# Interface mutations in a minibinder against a SnoaL-like polyketide cyclase

The target is a SnoaL-like polyketide cyclase from Actinomycetes.

Target sequence: MHEDIGSLVRRFYEQLWNNWDDSAVEHTLASDFSFRGSLGQQTTGRSGWRAYRDHIRRGSSDFHNQIITLVTDGDQAAARLLYSGTHTGPLLDFPPTGRRFSYSGAAFFTAAAGLLTDAWVLGDLHDLRRQLAMNNSQ

Starting binder sequence: MRVVIEPKDPGGPYDYIYVEEERENIYDVVVFVGNSLGQYRVYAKSLEEAEEKALEAAKAFVEKLREAQ

Predicted complex (target, then binder):
């Protein structure tokens, strides 16, 4: 009996992302996990994803993923996300301002053998870039 | 084992490089340059060798990005 994809997706965001918890990686992500993040960069494997996550952490040390809607069907899931954080480091080529930002995204997941094998995320980068640019002009 | 390589000079050709041992003698390398990311897997007998190969991968990635512009 494999862990259901809804539980995997919630652990992905709550532990791996929001708590920066590396100990949960091997029982959440497949070894060849394919990932596209909200900023549009793509990685392969657990280490690729972890590098991406830490890249985000460098730009926003309190970056937070909130699940707004989660729909599951078998080994597939889709989520609507609200991302937020404080702009504490370089992000999308904008220098840090210390100001808060938030933007929406959508994510699609696949699981196999009790692990997430794919996550494809599309973030509202137009909104994010507008906020970061506006904050930098002030 | 995971290390982060920062460029020696501010404004260097890459932002930083992650080097992580996946298993004995196999390292995953991720190079960040602005909004771009390059990912490589290298064979190395030591962390020092892995870092040397990571720096070479970063140089090649930066050159690739320059040619695309």
């Amino acid at each position: 009996m494999h862990e259901d994809i809804g539980s995997l997706v919630r652990r992905f965001y709550e532990q791996l992302w929001n708590n920066w918890d590396d100990s949960a990686v091997e029982h959440t992500l497949a070894s060849d996990f394919s990932f596209r993040g909200s900023l549009g960069q793509q990685t392969t494997g657990r280490s690729g994803w972890r590098a991406y996550r830490d890249h985000i952490r460098r730009g926003s040390s309190d970056f937070h993923n909130q699940i707004i809607t989660l729909v599951t069907d078998g080994d597939q899931a889709a989520a609507r996300l609200l991302y937020s954080g404080t702009h504490t480091g370089p992000l999308l080529d904008f220098p840090p301002t210390g100001r808060r930002f938030s933007y929406s995204g959508a994510a699609f997941f696949t699981a196999a053998a009790g692990l997430l094998t794919d996550a494809w995320v599309l973030g509202d980068l137009h909104d994010l870039r507008r906020q970061l640019a506006m904050n930098n002009s002030q | 084992m995971r290390v982060v390589i920062e460029p020696k000079d501010p404004g260097g050709p890459y932002d930083y490089i992650y080097v992580e041992e996946e298993r004995e003698n196999i390292y995953d390398v991720v190079v960040f340059v602005g909004n771009s990311l390059g990912q490589y897997r290298v064979y190395a007998k030591s962390l020092e060798e892995a870092e040397e190969k990571a720096l070479e991968a970063a140089k090649a990635f930066v050159e690739k990005l320059r040619e695309a512009q």

All structures and binding outcomes described here are computed predictions, and none has been checked by experiment.

## The binder's edge and adjoining sheet

Trial 1 mutates the binder's arginine 2 to glutamine, aspartate 28 to serine, asparagine 35 to tyrosine and glutamine 39 to tyrosine. The set is predicted to diminish binding greatly relative to the starting design, which remains the reference, the best design so far. Originally, binder Arg2 forms a salt bridge with target Asp54, while binder Asp28, Asn35 and Gln39 hydrogen-bond to target Ser47, Asp93 and the Thr44 backbone, respectively. Disturbing these polar pairings may be costly, but the variant cannot be placed reliably.

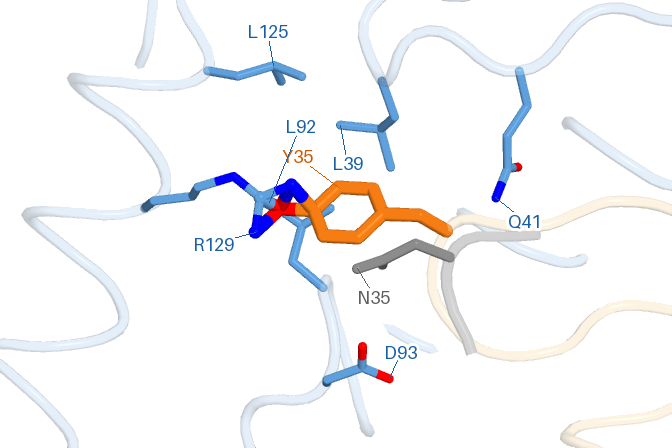
Asparagine 35 to tyrosine, with the old side chain gray, the new one orange, and target residues, including Gln41, Leu92 and Asp93, blue. Throughout, dashed lines are the polar contacts of just the one model drawn; some don't hold up in repeat predictions, and the text doesn't count them.

In trial 2, valine 30 to glutamine, serine 36 to glutamine and glutamine 39 to threonine are predicted to diminish binding sharply. In the reference, binder Val30 rests against target Ala51, and binder Ser36 only grazes target Gln41. No dependable complex emerges. Glutamine may suit the small nonpolar contact poorly, and threonine may be too short to reach the backbone of target Thr44.

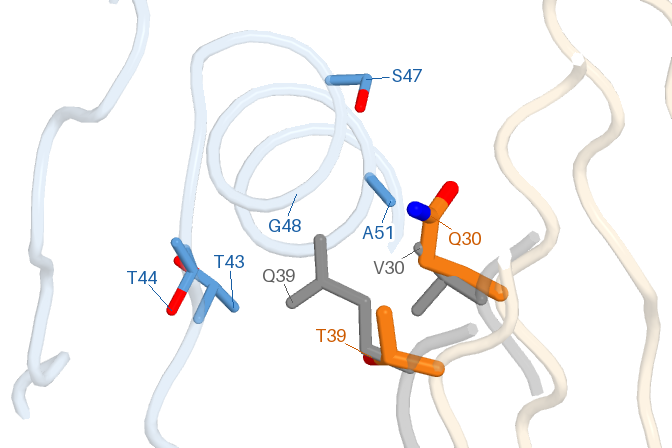
Valine 30 to glutamine and glutamine 39 to threonine, near target Thr43, Thr44 and Ala51.

Trial 3 combines arginine 2 to aspartate, asparagine 35 to histidine and leucine 37 to asparagine. Predicted binding is greatly diminished, and the binder's position becomes uncertain. An acid now replaces the positive partner of target Asp54, while a polar amide replaces the leucine that lies against target Gln41 and Thr43. Charge repulsion and poorer packing are both plausible causes.

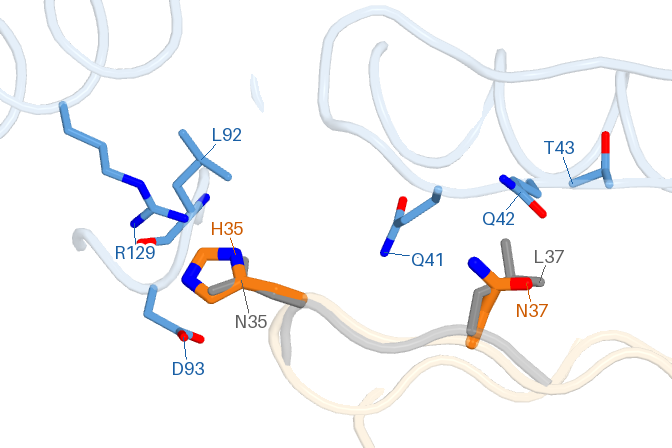
Asparagine 35 to histidine and leucine 37 to asparagine, overlaid on the earlier design's pose near target Gln41, Thr43 and Asp93.

Trial 4, glutamate 6 to arginine with leucine 37 to proline, is predicted to diminish binding. The salt bridge from binder Glu6 to target Arg58 gives way to neighboring positive charges. Binder Pro37 still contacts target Gln41 and Thr43, though proline lacks the amide hydrogen used in strand pairing. Nearby, binder Asn35 shifts its hydrogen bond from target Asp93 to His55, and binder Gln39 settles against target Thr43. Either mutation could account for the loss.

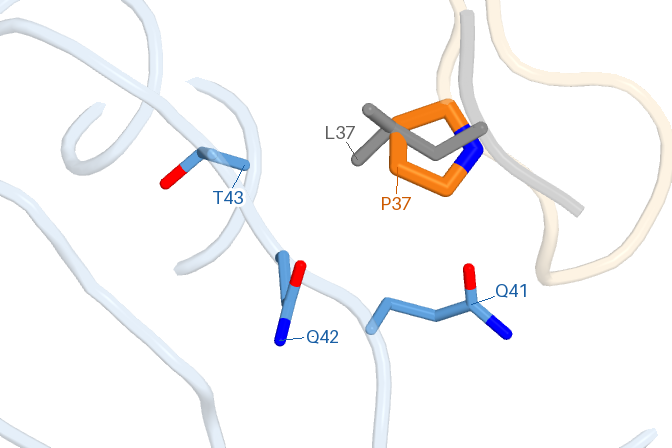
Leucine 37 to proline beside target Gln41, Gln42 and Thr43.

## The face against the target helix and its surroundings

Trial 5 introduces valine 4 to glutamine, tyrosine 16 to glutamine, phenylalanine 32 to histidine and serine 36 to glutamine. Together they are predicted to diminish binding severely. Binder Val4 and Ser36 make only marginal contact in the reference, whereas binder Tyr16 lies against target His55 and Arg58, and binder Phe32 against target Ala51 and His55. Losing these large rings may explain why no reliable binding mode is found.

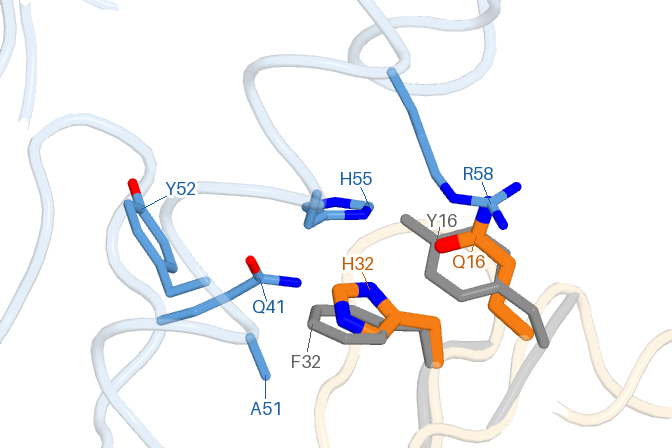
Phenylalanine 32 to histidine and tyrosine 16 to glutamine, superimposed on the earlier design's pose near target Ala51, His55 and Arg58.

In trial 6, valine 4 to leucine and glutamate 20 to aspartate are predicted to diminish binding. Binder Leu4, like the valine, scarcely reaches target Arg58. Binder Asp20 retains the salt bridge to target Arg50 and the packing against target Ser47, and adds a hydrogen bond to that serine. These contacts do not explain the decline.

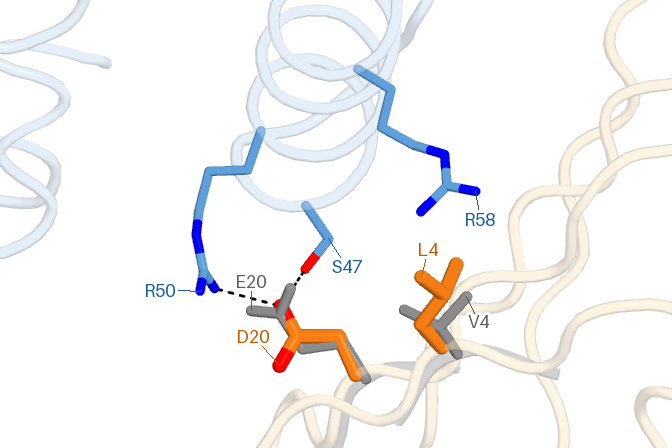
Glutamate 20 to aspartate and valine 4 to leucine, with target Ser47, Arg50 and Arg58.

Trial 7 changes arginine 2 to lysine, asparagine 35 to glutamate, lysine 45 to serine and lysine 64 to alanine. This combination is predicted to boost binding and becomes the reference. Binder Lys2 keeps the salt bridge to target Asp54, gains another to target Asp22 and no longer sits against the like-charged target Arg50. Binder Glu35 preserves the backbone hydrogen bond to target Gln41 and the packing against target Leu92. It also pairs with target Arg129, although the hydrogen bond to target Asp93 becomes a close approach of like charges. Binder positions 45 and 64 make no lasting target contact, so better charge pairing at 2 and 35 is the likeliest explanation, though neither mutation is isolated.

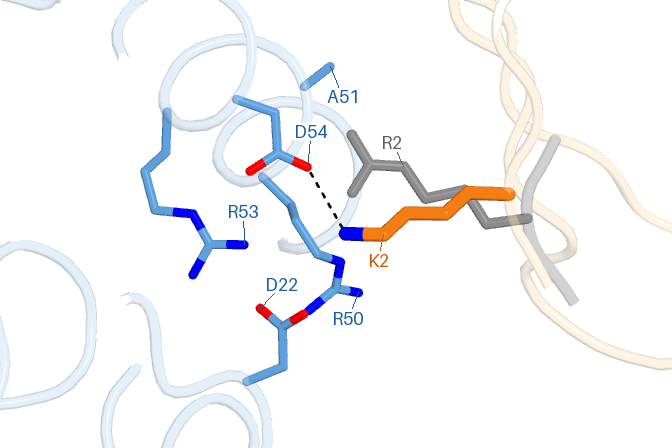
Arginine 2 to lysine among target Asp22, Arg50, Arg53 and Asp54.

Trial 8 applies lysine 2 to arginine, tyrosine 18 to phenylalanine and glutamate 35 to aspartate, and predicted binding diminishes. Binder Arg2 still pairs with target Asp22 and Asp54 but again crowds target Arg50. Without its hydroxyl, binder residue 18 contacts target Ala51 but no longer Asp54. The shorter binder Asp35 holds target Arg129 and loses Leu92. The salt bridges survive, suggesting that the surrounding packing and charges also matter.

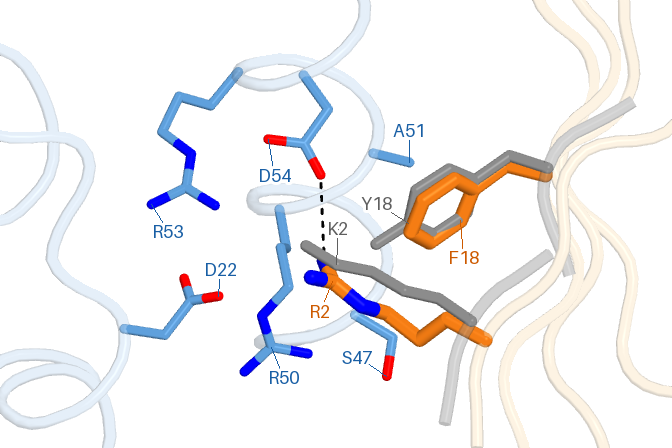
Lysine 2 to arginine and tyrosine 18 to phenylalanine, near target Asp22, Arg50, Ala51 and Asp54.

Glutamate 22 to glutamine and phenylalanine 32 to isoleucine, in trial 9, are predicted to diminish binding greatly. In the reference, binder Glu22 hydrogen-bonds to target Ser47, and binder Phe32 spans target Ala51 and His55. The variant has no trustworthy placement. Since glutamine can still form hydrogen bonds, exchanging a flat ring for a branched side chain is the more likely cause.

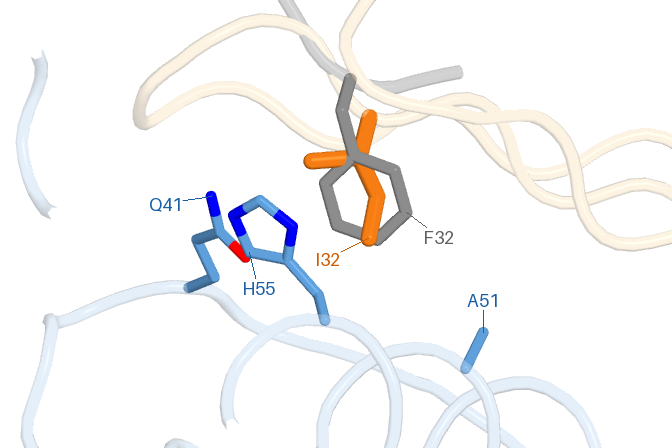
Phenylalanine 32 to isoleucine beside target Gln41, Ala51 and His55.

Trial 10 brings glycine 11 to glutamate, tyrosine 27 to tryptophan and glutamate 56 to lysine. A boost in binding is predicted, and all three mutations enter the reference. None of these binder positions contacts the target consistently, before or after. Binder Asp28, next to the new tryptophan, gains a hydrogen bond to the backbone of target Gly48. An indirect adjustment of the sheet is possible, but the cause is unresolved.

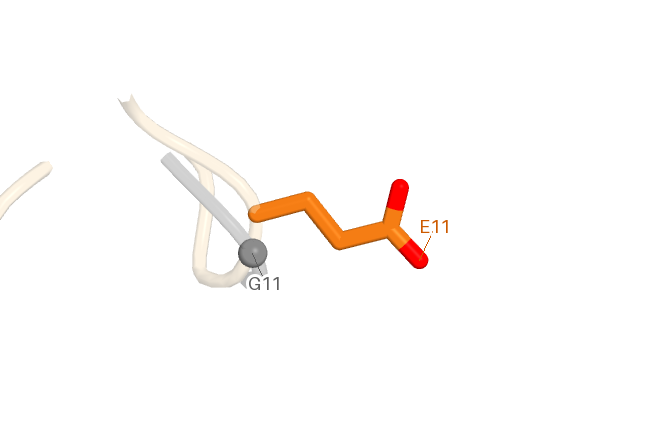
Glycine 11 to glutamate, with no target residue near enough to be drawn.

## Contacts around target Arg58 and Ser47

In trial 11, valine 4 to leucine, glutamate 6 to aspartate and leucine 37 to glutamate are predicted to diminish binding steeply, leaving the bound arrangement uncertain. Binder position 4 has little contact to lose. The shorter acid at binder position 6 may reach target Arg58 less easily, and a charge at 37 may be poorly accommodated where leucine covers target Gln41 and Thr43.

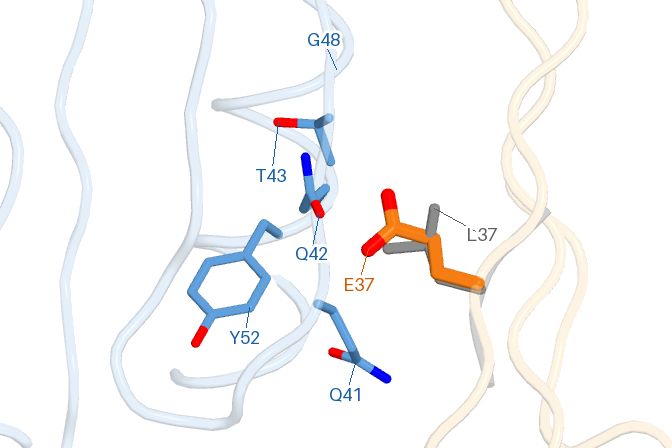
Leucine 37 to glutamate, laid onto the earlier design's pose near target Gln41, Thr43 and Tyr52.

Trial 12 mutates lysine 2 to glycine, glutamate 6 to aspartate, glutamate 20 to aspartate and aspartate 28 to tyrosine. Predicted binding diminishes greatly, with no credible model of the complex. Glycine removes the side chain that pairs with target Asp22 and Asp54, and the acids facing target Arg58 and Arg50 are shortened. Tyrosine may also be too bulky where binder Asp28 fits against target Ser47 and Gly48.

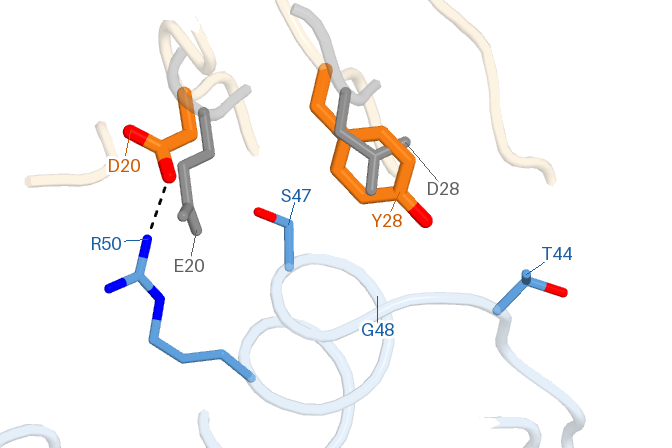
Aspartate 28 to tyrosine and glutamate 20 to aspartate, near target Ser47, Gly48 and Arg50.

Trial 13 pairs tyrosine 16 to aspartate with glutamine 39 to methionine and is predicted to diminish binding strongly. Binder Asp16 keeps a hydrogen bond to target His55 and gains a salt bridge to target Arg58, but the ring's packing against His55 is gone. Binder Met39 leans on target Thr43 and gives up the hydrogen bond to the Thr44 backbone. Elsewhere, binder Lys2 and Tyr18 gain contacts with target Arg50 and His55, respectively, while binder Asp28 loses its bond to target Gly48. The gains apparently cannot offset the losses.

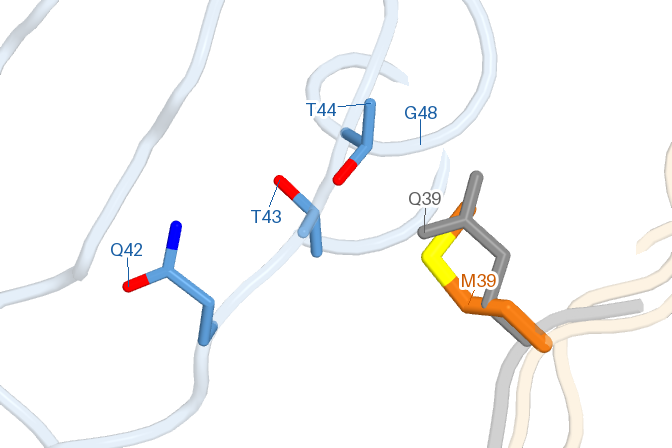
Glutamine 39 to methionine beside target Thr43, Thr44 and Gly48.

With aspartate 15 to glutamine and glutamate 20 to arginine, trial 14 is predicted to diminish binding severely. Neutralizing binder Asp15 should ease repulsion from target Asp93, but binder Arg20 puts a positive charge where glutamate pairs with target Arg50. That reversal is the probable cause, although the variant cannot be positioned with confidence.

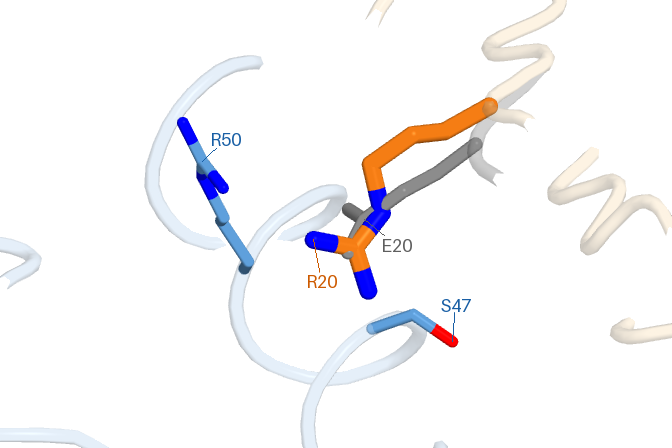
Glutamate 20 to arginine near target Ser47 and Arg50.

Trial 15 changes glutamate 6 to leucine and glutamate 35 to isoleucine, which greatly diminishes predicted binding. Binder Leu6 merely brushes target Arg58, the former salt-bridge partner. Binder Ile35 retains the backbone hydrogen bond to target Gln41 but loses target Leu92 and Arg129. Relief from the nearby charge of target Asp93 seems insufficient to compensate.

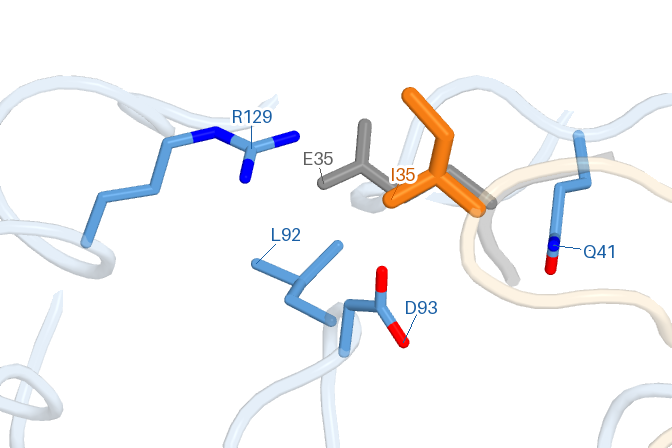
Glutamate 35 to isoleucine among target Gln41, Leu92, Asp93 and Arg129.

In trial 16, valine 4 to threonine and aspartate 28 to threonine are predicted to boost binding, and the variant becomes the reference. Binder Thr4 loses the faint contact with target Arg58. Binder Thr28 keeps its hydrogen bond and packing with target Ser47 but lacks the bond to target Gly48. The contacts therefore do not explain the gain, though threonine's greater preference for strands, compared with aspartate, might contribute.

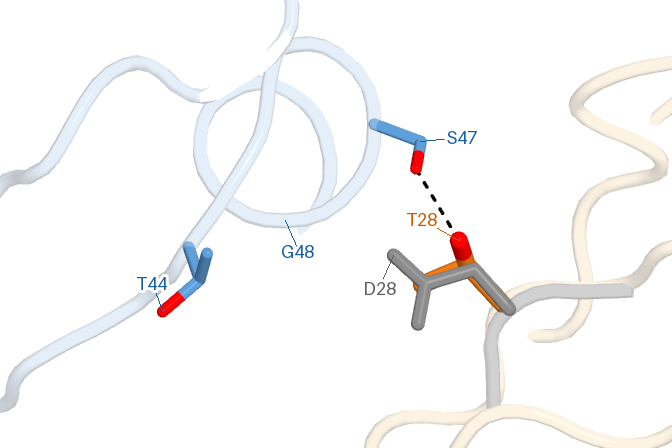
Aspartate 28 to threonine beside target Thr44, Ser47 and Gly48.

## The center of the sheet and the fourth strand

Trial 17 combines glutamate 22 to serine, phenylalanine 32 to threonine, serine 36 to threonine and glutamine 39 to threonine. These mutations are predicted to diminish binding sharply, and no reliable complex results. The shorter side chains at binder positions 22 and 39 may fall short of target Ser47 and Thr44, while binder Thr32 offers much less surface than phenylalanine to target Ala51 and His55.

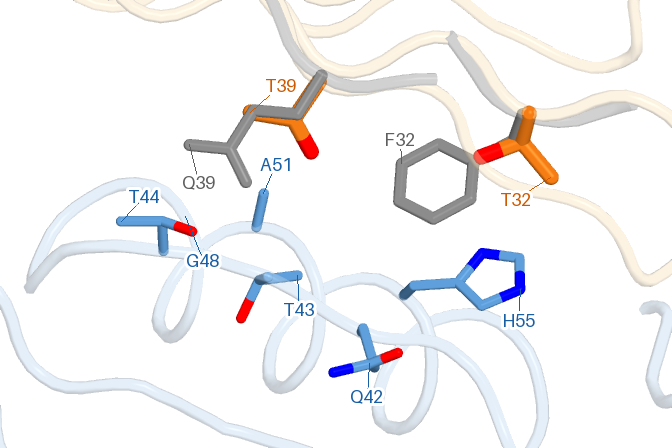
Phenylalanine 32 to threonine and glutamine 39 to threonine, overlaid on the earlier design's pose near target Thr44, Ala51 and His55.

Trial 18 introduces tyrosine 16 to phenylalanine, threonine 28 to aspartate, phenylalanine 32 to histidine and leucine 37 to methionine. Predicted binding is greatly diminished, and the new contacts cannot be assigned. Aspartate at 28 is tolerated in earlier references, so it is unlikely to be the sole cause. Binder Phe16 lacks a hydroxyl to offer target His55, binder His32 brings polarity to the contact with target Ala51, and binder Met37 may fit target Gln41 and Thr43 less snugly.

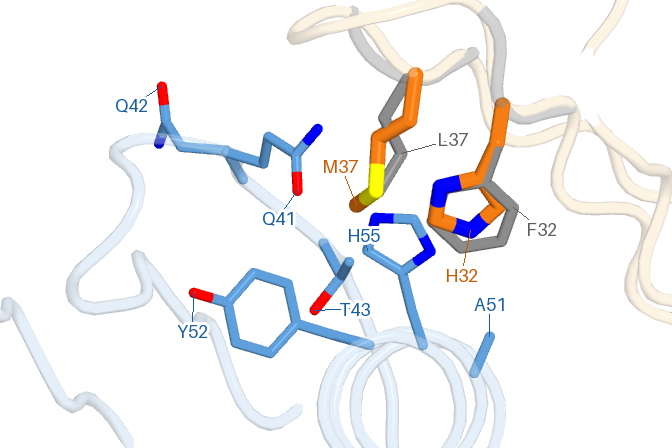
Leucine 37 to methionine and phenylalanine 32 to histidine, superimposed on the earlier design's pose near target Gln41, Thr43, Ala51 and His55.

## The whole interface

The best design overall comes from trial 16. It carries the mutations of trials 7, 10 and 16, which together are predicted to boost binding greatly over the start, and its interface is modelled with confidence.

Final binder sequence: MKVTIEPKDPEGPYDYIYVEEERENIWTVVVFVGESLGQYRVYASSLEEAEEKALKAAKAFVEALREAQ

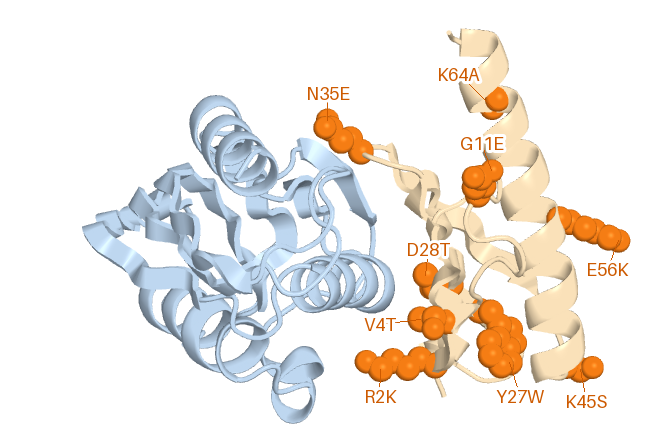
The final complex, with the target pale blue, the binder pale orange and the side chains that differ from the start as orange spheres.

The predictions favor a binder sheet with an aromatic and nonpolar center against the target helix. Binder Tyr18, Val30 and Phe32 cover target Ala51, and binder Tyr16 and Phe32 meet target His55. Alongside, binder Leu37 lies against target Gln41 and Thr43, and binder Gln39 hydrogen-bonds to the backbone of target Thr44.

Around this center, they favor complementary charges with sufficient reach: binder Lys2 for target Asp54, and binder glutamates 6, 20 and 35 for target Arg58, Arg50 and Arg129, respectively. Binder Glu22 and Thr28 supply hydrogen bonds to target Ser47.

The predictions disfavor designs that reverse or remove these charges, shorten the glutamates, replace the rings at binder positions 16 and 32, put proline or a polar residue at 37, or give up glutamine at 39. Because every trial changes several residues, each preference is inferred from combinations of mutations.